# Side-chain changes in an antibody Fv against an FeS cluster biogenesis protein

The binder covered a varied surface on an FeS cluster biogenesis domain-containing protein from Paenibacillaceae: a glycine-rich loop bearing a cysteine, neighbouring strands with aromatic and basic side chains, the edge of a helix, and an acidic turn. All structures and outcomes described here were computed, and none was measured experimentally.

Target: MKLVIEPDAARWYKQELGLVEGDQLRVFVRLGGCGSVQPGLSLGIMKDESRSPGLREVAEGLVFFMEEDQLWYLDGKELHLIYDALEQEAVLEVRG

Starting Fv: VH: QITLKESGPTLVKPTQTLTLTCTFSGFSLDSHGSGASWIRQPPGKALEWLASIWSDDIKRYNPSLKSRLTVTKDTSKNQVVLTMTNMDPVDTATYYCARLRNGVFKYWGQGTLVTVSS VL: DIQMTQSPSSLSTSVGDRVTITCRASQDIIHFVAWYQQKPGKAPKLLIYDATILKSGVASRFSGSGSGTDFTFTISSLQPEDVATYFCQQSWVAPTTFGQGTKLEIK

Predicted starting complex, target first:
């Protein structure tokens, strides 16, 4: 399982959230989320600092991470942050 | 280029079952992150989420209406179908289908007014 | 369920004025609020999601802010075409819920 960040998606978050080099973004499981990407649960991204990262990826000077205790959600699959040019936004996809 | 359109009856009688079809283009429900939803708006009132459907037949329903709602999809026809049983005059509303992405409703159909009366 | 309470319920102001509409969530929703514009007889149009992110193609005079329970939607300089009802939505937990709307008119 791994975290894959497209440069264009990272750049989009950097611009939209006004982030600077070294800022960290938490990818996390949202319980009861209303826009599920996977069965029964959904994913979110927010600016935050890692405590015990299980997955970590650097893109466009930003650190994207998912905490170790949330990796069960991926079930050995890959999590991709991609830039959707049609929609002009970043989107999280689970692949594998 | 993304479009959605609701179709179905505009008048139903109390106790009847409403079936609405959403026909869409410009996106697929087979890909991850894609979803479609049904939302209604009674005249002069707030929007109310009814149901959502994603890949692998994952479905979510508004708990207050869950016993009355069924949502299905036919991805080969680019369609999502809502069924709502035991219609009542309080269910009179404009019914929308919408593309669900990133937790929000990015693209909406024009809506169809469904009137429930004797 | 999370209730979304909008204020004000209606607002009448002049072209060029700054417009501010607020939403309060009944519990912490972090930043998972969206704002929609709905013109009479039309479907809602998404303007802003995740509190601050402007949907592509939406005019830059629209903006959003806030976190936790208190959220603000702003039109920096009101234009005639902005006459509409505006709704907030929480997208944090199911069932997703909407504010009752704010009807915006021009004096």
């Amino acid at each position: 399982m791994k975290l894959v960040i497209e440069p264009d998606a990272a750049r989009w978050y950097k611009q939209e959230l006004g982030l600077v080099e070294g800022d960290q973004l938490r990818v996390f499981v949202r319980l009861g989320g209303c826009g599920s990407v996977q069965p029964g649960l959904s994913l979110g991204i927010m600016k935050d600092e890692s405590r015990s990262p299980g997955l970590r990826e650097v893109a466009e000077g930003l650190v994207f991470f998912m905490e170790e205790d949330q990796l069960w959600y991926l079930d050995g699959k890959e999590l991709h942050l991609i830039y959707d040019a049609l929609e002009q936004e970043a989107v999280l996809e689970v692949r594998g | 280029q993304i479009t959605l359109k609701e179709s179905g009856p505009t008048l139903v009688k109390p106790t009847q079952t409403l079936t609405l079809t959403c026909t869409f283009s410009g996106f697929s429900l087979d890909s991850h992150g894609s979803g479609a939803s049904w939302i209604r708006q009674p005249p002069g009132k707030a929007l109310e989420w009814l149901a959502s459907i994603w890949s692998d037949d994952i479905k979510r329903y508004n708990p207050s209406l869950k016993s009355r709602l069924t949502v299905t999809k036919d991805t080969s026809k680019n369609q999502v179908v809502l069924t709502m049983t035991n219609m009542d005059p309080v269910d009179t509303a404009t019914y929308y289908c919408a593309r669900l992405r990133n937790g929000v409703f990015k693209y909406w159909g024009q809506g169809t007014l469904v009137t429930v009366s004797s | 369920d999370i209730q979304m309470t909008q204020s004000p319920s209606s607002l009448s102001t002049s072209v060029g004025d700054r417009v501010t509409i607020t939403c309060r969530a009944s519990q912490d929703i972090i930043h998972f609020v969206a704002w929609y514009q709905q013109k009479p007889g039309k479907a809602p149009k998404l303007l802003i999601y995740d509190a601050t992110i402007l949907k592509s193609g939406v005019a830059s005079r629209f903006s959003g802010s806030g976190s936790g329970t208190d959220f603000t939607f702003t039109i920096s300089s009101l234009q005639p075409e902005d006459v509409a009802t505006y709704f907030c939505q929480q997208s944090w937990v199911a069932p997703t819920t909407f504010g009752q709307g704010t009807k915006l008119e021009i004096k």

Binder residues carry the prefix H: (heavy chain) or L: (light chain), and unprefixed residues belong to the target. Numbering is sequential along each chain. Each trial modified the incumbent, the best design up to that point.

## 1. L:I53Y

Predicted affinity fell with L:I53Y in CDR-L2. The isoleucine had rested against W12 in the target helix, whereas the variant could not be placed reliably. Tyrosine may have been too bulky there.

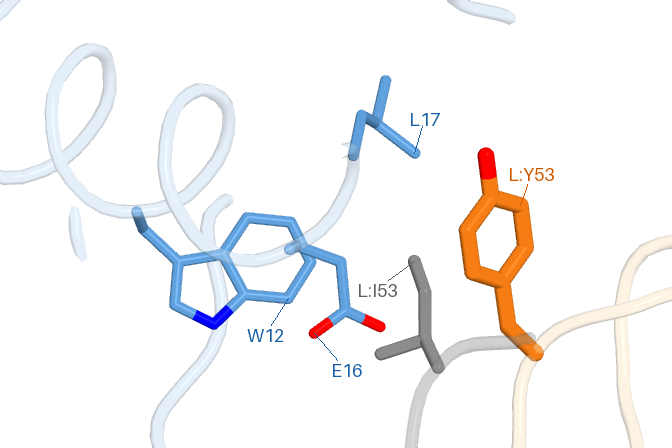
L:I53Y near W12, E16 and L17, with the old side chain in gray, the new one in orange and target residues in blue. Each close-up shows one of several predicted models, with close polar atoms joined by dashes; only those that persist from model to model count as bonds in the text.

## 2. L:T96Y

The CDR-L3 change L:T96Y improved predicted binding and was carried forward. Threonine had touched C34, but tyrosine made no consistent target contact. The pose shifted: H:R101 gained a salt bridge to E89, while H:W54 lost contact with G35 and H:Y107 with E87. The benefit was therefore probably indirect.

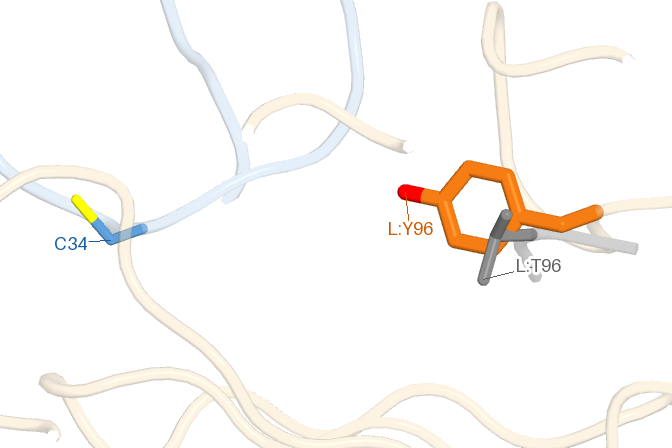
L:T96Y beside target residue C34.

## 3. L:I53Y

On the new incumbent, L:I53Y was expected to reduce affinity sharply. Isoleucine now lay against both W12 and E16, and tyrosine again left the pose uncertain. A closer fit to the helix may have left even less room for a ring.

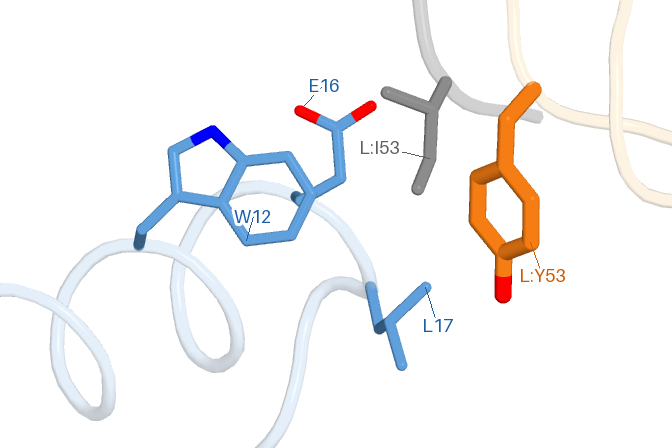
L:I53Y with target residues W12, E16 and L17.

## 4. H:D56N, H:K106R and L:T52S

Together, H:D56N, H:K106R and L:T52S were predicted to be harmful. In CDR-H2, asparagine lost the aspartate's hydrogen bond to the G35 backbone. In CDR-H3, lysine had paired with E87 and E89, but arginine reached only E89. The CDR-L2 serine gave up a marginal contact with L17. No single change could be blamed.

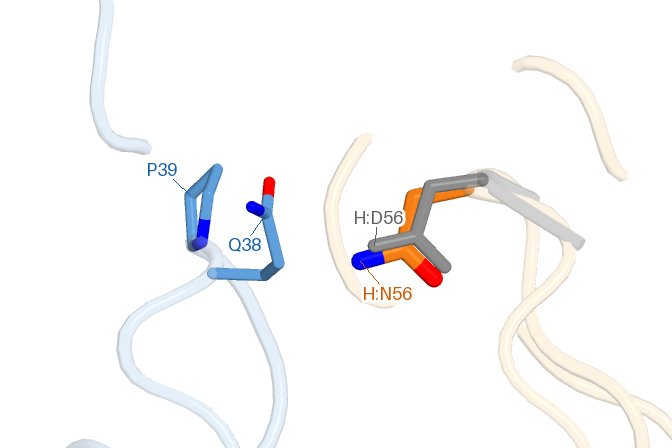
H:D56N near Q38 and P39, with the old binder superposed on the new pose.

## 5. H:W54Y

Predicted affinity rose with H:W54Y in CDR-H2, and this variant became the incumbent. Both rings lay against G33 and C34, so the contacts did not explain the gain. The smaller ring may have fitted the loop more comfortably.

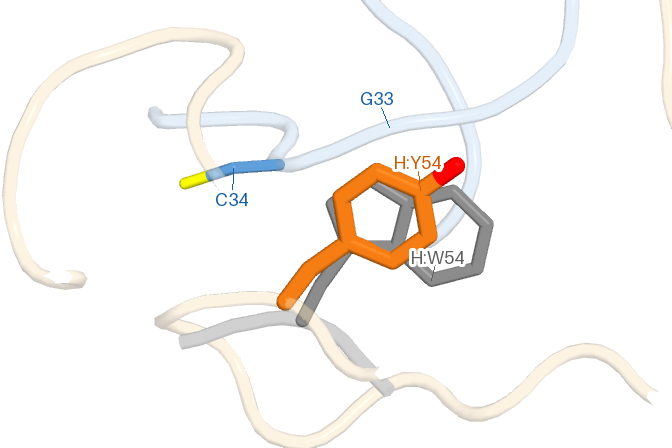
H:W54Y alongside G33 and C34.

## 6. H:D56N

Made alone, H:D56N reduced predicted binding. Aspartate had contacted C34 and hydrogen-bonded to the G35 backbone, while asparagine only grazed S36. Carboxylates are strong acceptors for backbone NH groups, and the neutral amide was probably a poorer partner.

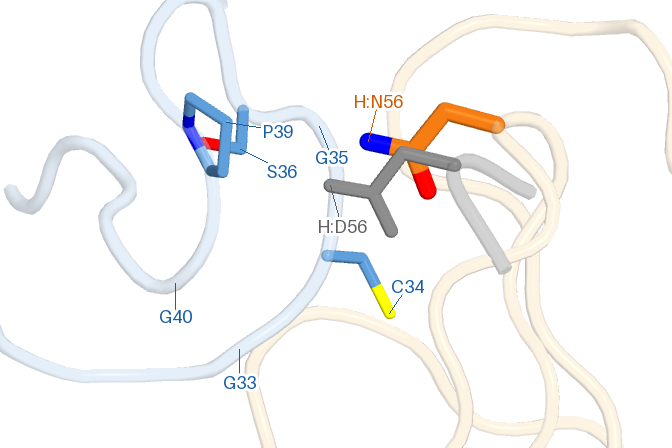
H:D56N among loop residues including C34, G35 and S36.

## 7. H:D56N, H:I58F and L:I30L

The combination of H:D56N, H:I58F and L:I30L was expected to enhance affinity, and all three were retained. In CDR-H2, H:I58 had scarcely reached P39 and G40, whereas phenylalanine covered these and C34. H:N56 lost the bond to G35, and in CDR-L1, L:L30 met M46 more lightly than isoleucine had. New hydrogen bonds linked H:R60 to the G33 backbone and L:H31 to the I45 backbone. Because H:D56N alone had been unfavourable, the broader aromatic contact was a plausible source of the gain, though it was never isolated.

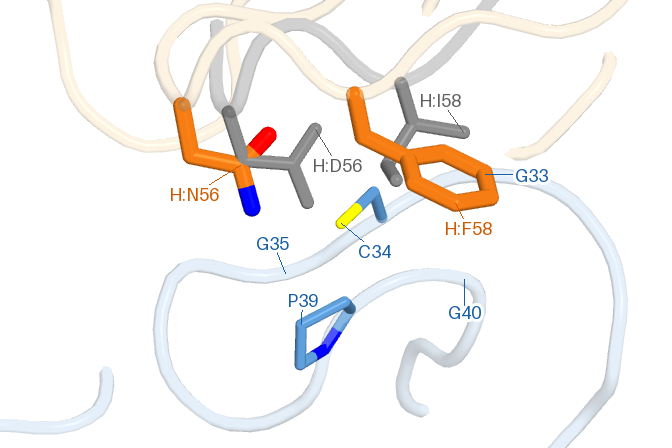
H:I58F and H:D56N with G33, C34, G35, P39 and G40.

## 8. H:H32P

H:H32P in CDR-H1 left predicted binding essentially unchanged, and the incumbent stayed. Histidine had leaned on S36 and E93, while proline had no lasting contact, suggesting that these interactions contributed little.

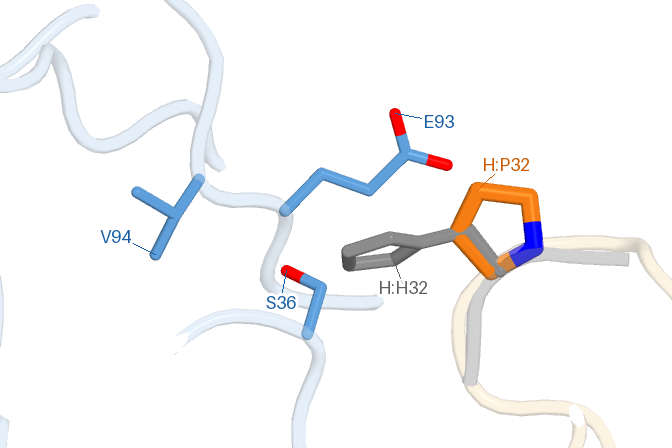
H:H32P near S36, E93 and V94.

## 9. L:F32D

Predicted affinity fell steeply with L:F32D in CDR-L1. Phenylalanine had lain against F28 and R30. Aspartate lost F28 but formed a salt bridge with R30, as did L:D50, while the backbones of L:S91 and L:W92 lost their hydrogen bonds to R30. The new charge pairs apparently could not replace the aromatic packing and backbone bonds.

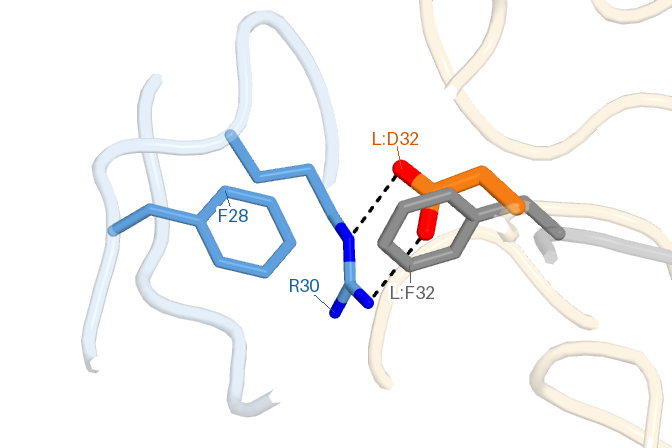
L:F32D beside F28 and R30.

## 10. H:H32R, L:H31V and L:S56Q

Jointly, H:H32R, L:H31V and L:S56Q were predicted to be harmless but offered no advantage, and were not kept. H:R32 stayed against E93 and traded S36 for a hydrogen bond to the V94 backbone. L:V31 and L:Q56 still touched M46 and Q88, respectively, but the hydrogen bonds to I45 and Q88 disappeared. Those bonds were either dispensable or offset by the gains.

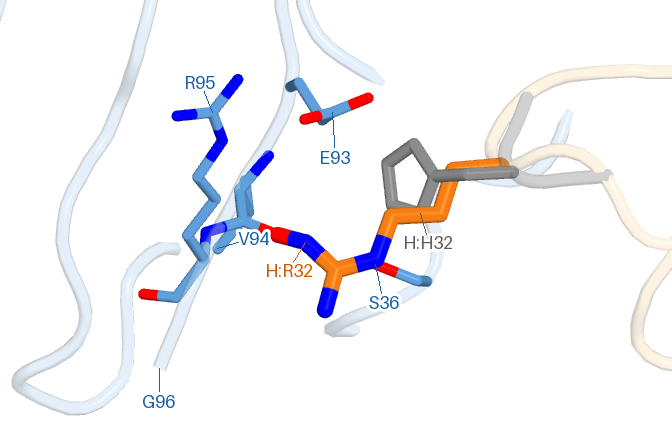
H:H32R with S36 and the target segment from E93 to G96.

## 11. H:R101E

The CDR-H3 charge reversal H:R101E greatly reduced predicted binding. Arginine had formed salt bridges with D84, E87 and E89, and with glutamate no dependable pose emerged. Repulsion from the acidic turn was the likely cause.

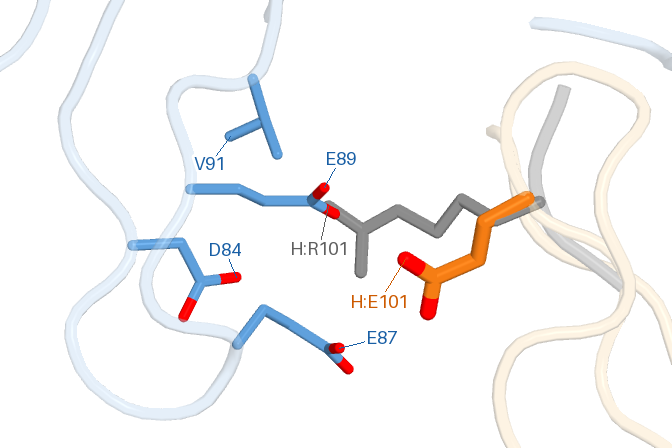
H:R101E near D84, E87, E89 and V91, with the variant superposed on the earlier design's pose.

## 12. L:L30V

L:L30V was expected to reduce affinity. Leucine had only brushed M46 and valine made fuller contact with it, so the contacts did not account for the decline.

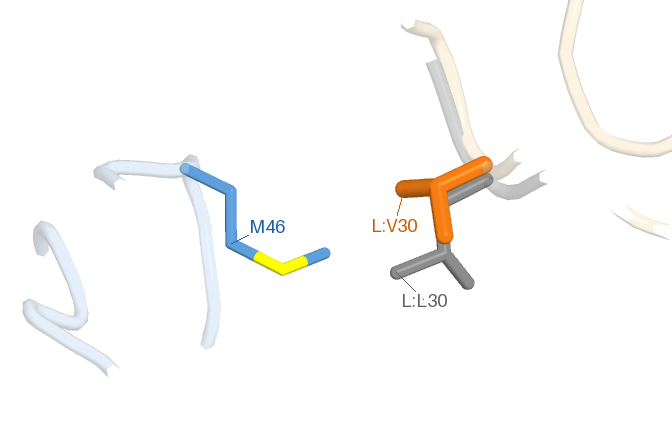
L:L30V next to M46.

## 13. L:Y49D

The framework change L:Y49D was predicted to be very harmful. Tyrosine had hydrogen-bonded to E89, whereas aspartate set a negative charge beside it. L:K55 gained a salt bridge to E89, but H:R101 lost its packing against E87. As in trial 11, the acidic turn appeared to disfavour another carboxylate.

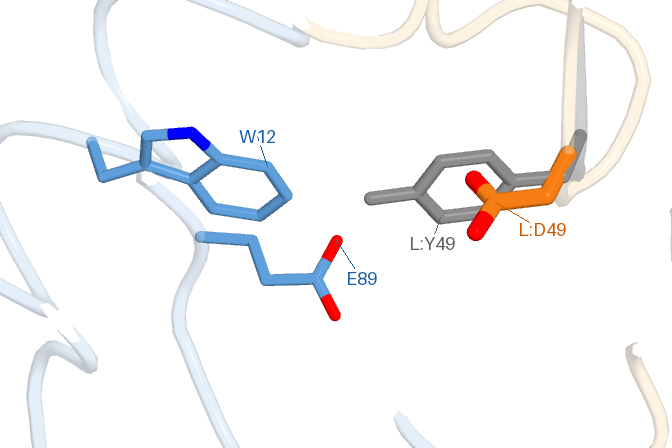
L:Y49D with W12 and E89.

## 14. L:L30F

With L:L30F, predicted affinity fell. Phenylalanine skimmed M46 much as leucine had, leaving no evident cause in the contacts. Both a smaller and a larger hydrophobic residue had now trailed leucine, which suggested that shape mattered here.

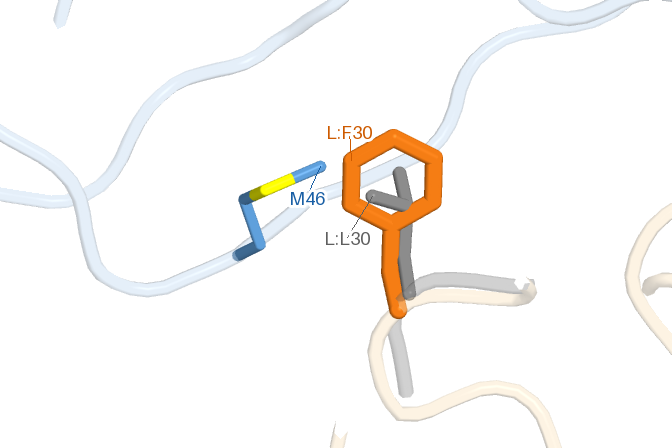
L:L30F next to M46.

## 15. L:S91Y

L:S91Y in CDR-L3 was predicted to be helpful and entered the incumbent. Either residue bonded to R30 through its own backbone. Next door, L:W92 gained a backbone-to-backbone hydrogen bond with G32, although H:R101 lost its salt bridge to E87. Tyrosine may have helped by settling CDR-L3 against the target loop.

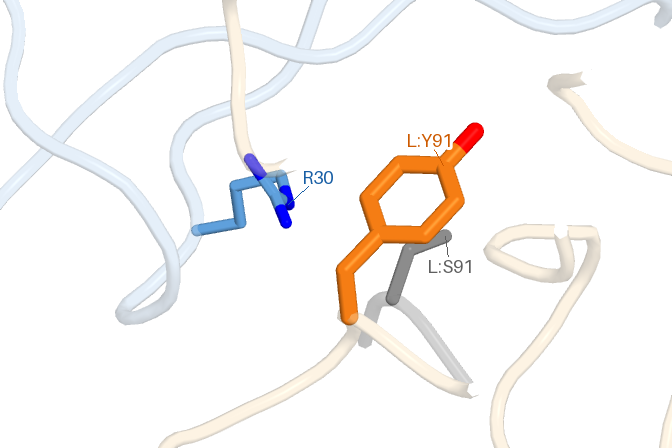
L:S91Y beside R30.

## 16. H:Y54R

Predicted binding was strongly reduced by H:Y54R. Tyrosine had covered G33 and C34, whereas arginine kept only C34, adding a hydrogen bond to its backbone. H:N56 switched its bond from the G35 backbone to that of S36, and H:H32 lost its hold on S36. Since tryptophan had also been accommodated, this site seemed to prefer a flat ring to a flexible, charged chain.

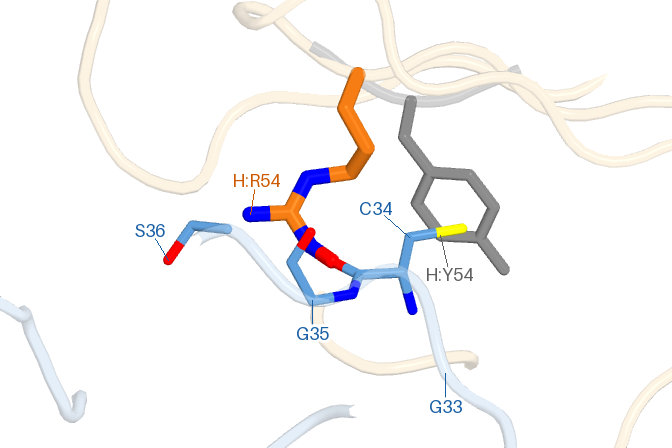
H:Y54R with G33, C34, G35 and S36.

## 17. H:R101I, H:N102W and L:W92E

Combining H:R101I, H:N102W and L:W92E caused a large fall in predicted affinity. H:R101 had paired with D84 and E89, H:N102 had just reached R30, and L:W92 had rested on R30 while bonding to G32. The variant's placement was unreliable. Loss of the salt bridges or the tryptophan packing could have been responsible, as could added bulk in CDR-H3.

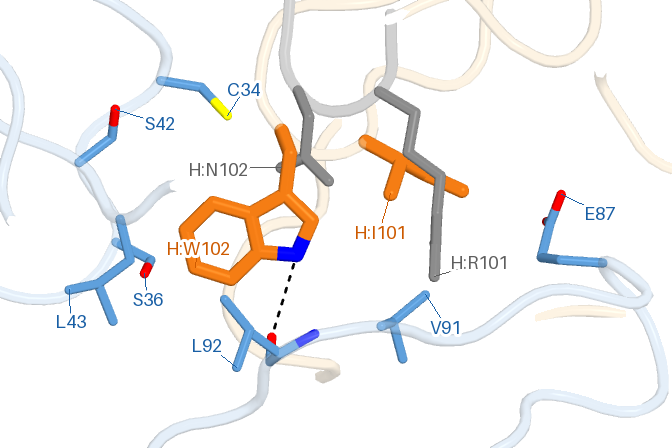
H:N102W and H:R101I among target residues including C34, S36, E87 and V91.

## 18. L:T52V

Predicted binding was about the same with L:T52V, which was not adopted. Threonine had lightly touched L17, and valine made similarly faint contact with E16 and L17, consistent with a peripheral position.

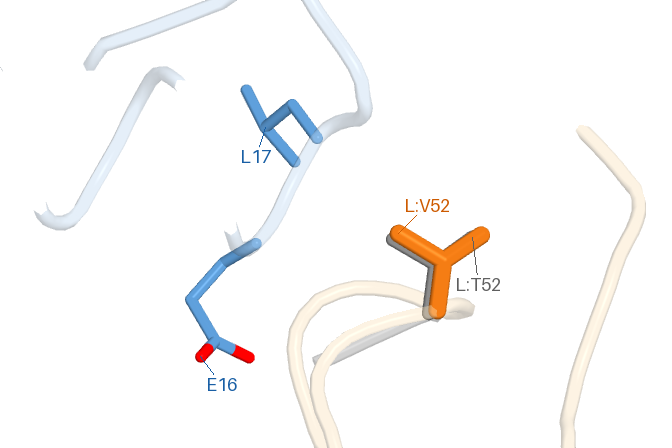
L:T52V near E16 and L17.

## The final design and the target's preferences

The best design was the incumbent from trial 15, carrying H:W54Y, H:D56N, H:I58F, L:I30L, L:S91Y and L:T96Y. Its predicted binding was greatly improved over the start, and its interface was modelled with confidence.

Final Fv: VH: QITLKESGPTLVKPTQTLTLTCTFSGFSLDSHGSGASWIRQPPGKALEWLASIYSNDFKRYNPSLKSRLTVTKDTSKNQVVLTMTNMDPVDTATYYCARLRNGVFKYWGQGTLVTVSS VL: DIQMTQSPSSLSTSVGDRVTITCRASQDILHFVAWYQQKPGKAPKLLIYDATILKSGVASRFSGSGSGTDFTFTISSLQPEDVATYFCQQYWVAPYTFGQGTKLEIK

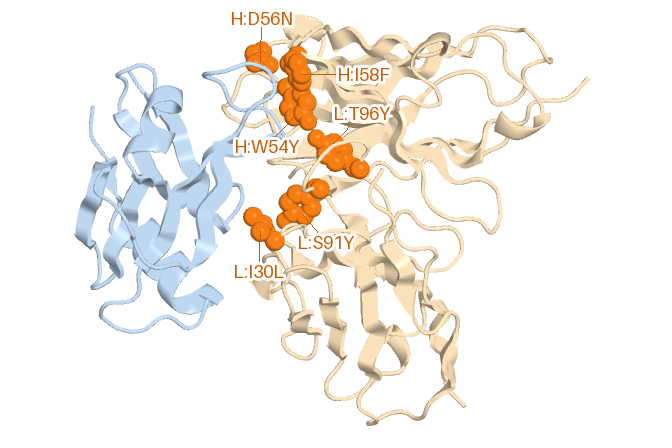
The final complex, with the target in pale blue, the binder in pale orange and side chains that differ from the start as orange spheres.

Opposite the acidic D84, E87 and E89, the predictions favoured basic residues and hydrogen-bond donors, supplied by H:R99, H:R101, H:K106 and L:Y49. Along the glycine-rich loop they favoured aromatic rings, H:Y54 and probably H:F58, with H:R60 and H:N56 bonding to the backbone. F28 and R30 likewise suited aromatic packing, with L:F32 against both and L:W92 against R30. Tyrosines at L:91 and L:96 appeared to help indirectly. Isoleucine was preferred to tyrosine at L:53 against the helix, and leucine to valine or phenylalanine at L:30, while H:32 and L:52 tolerated the replacements tried.

The predictions argued against acidic residues at H:101 and L:49, a bulky ring at L:53, and exchanging the rings at H:54 or L:32 for charged side chains, even where the exchange created a new hydrogen bond or salt bridge.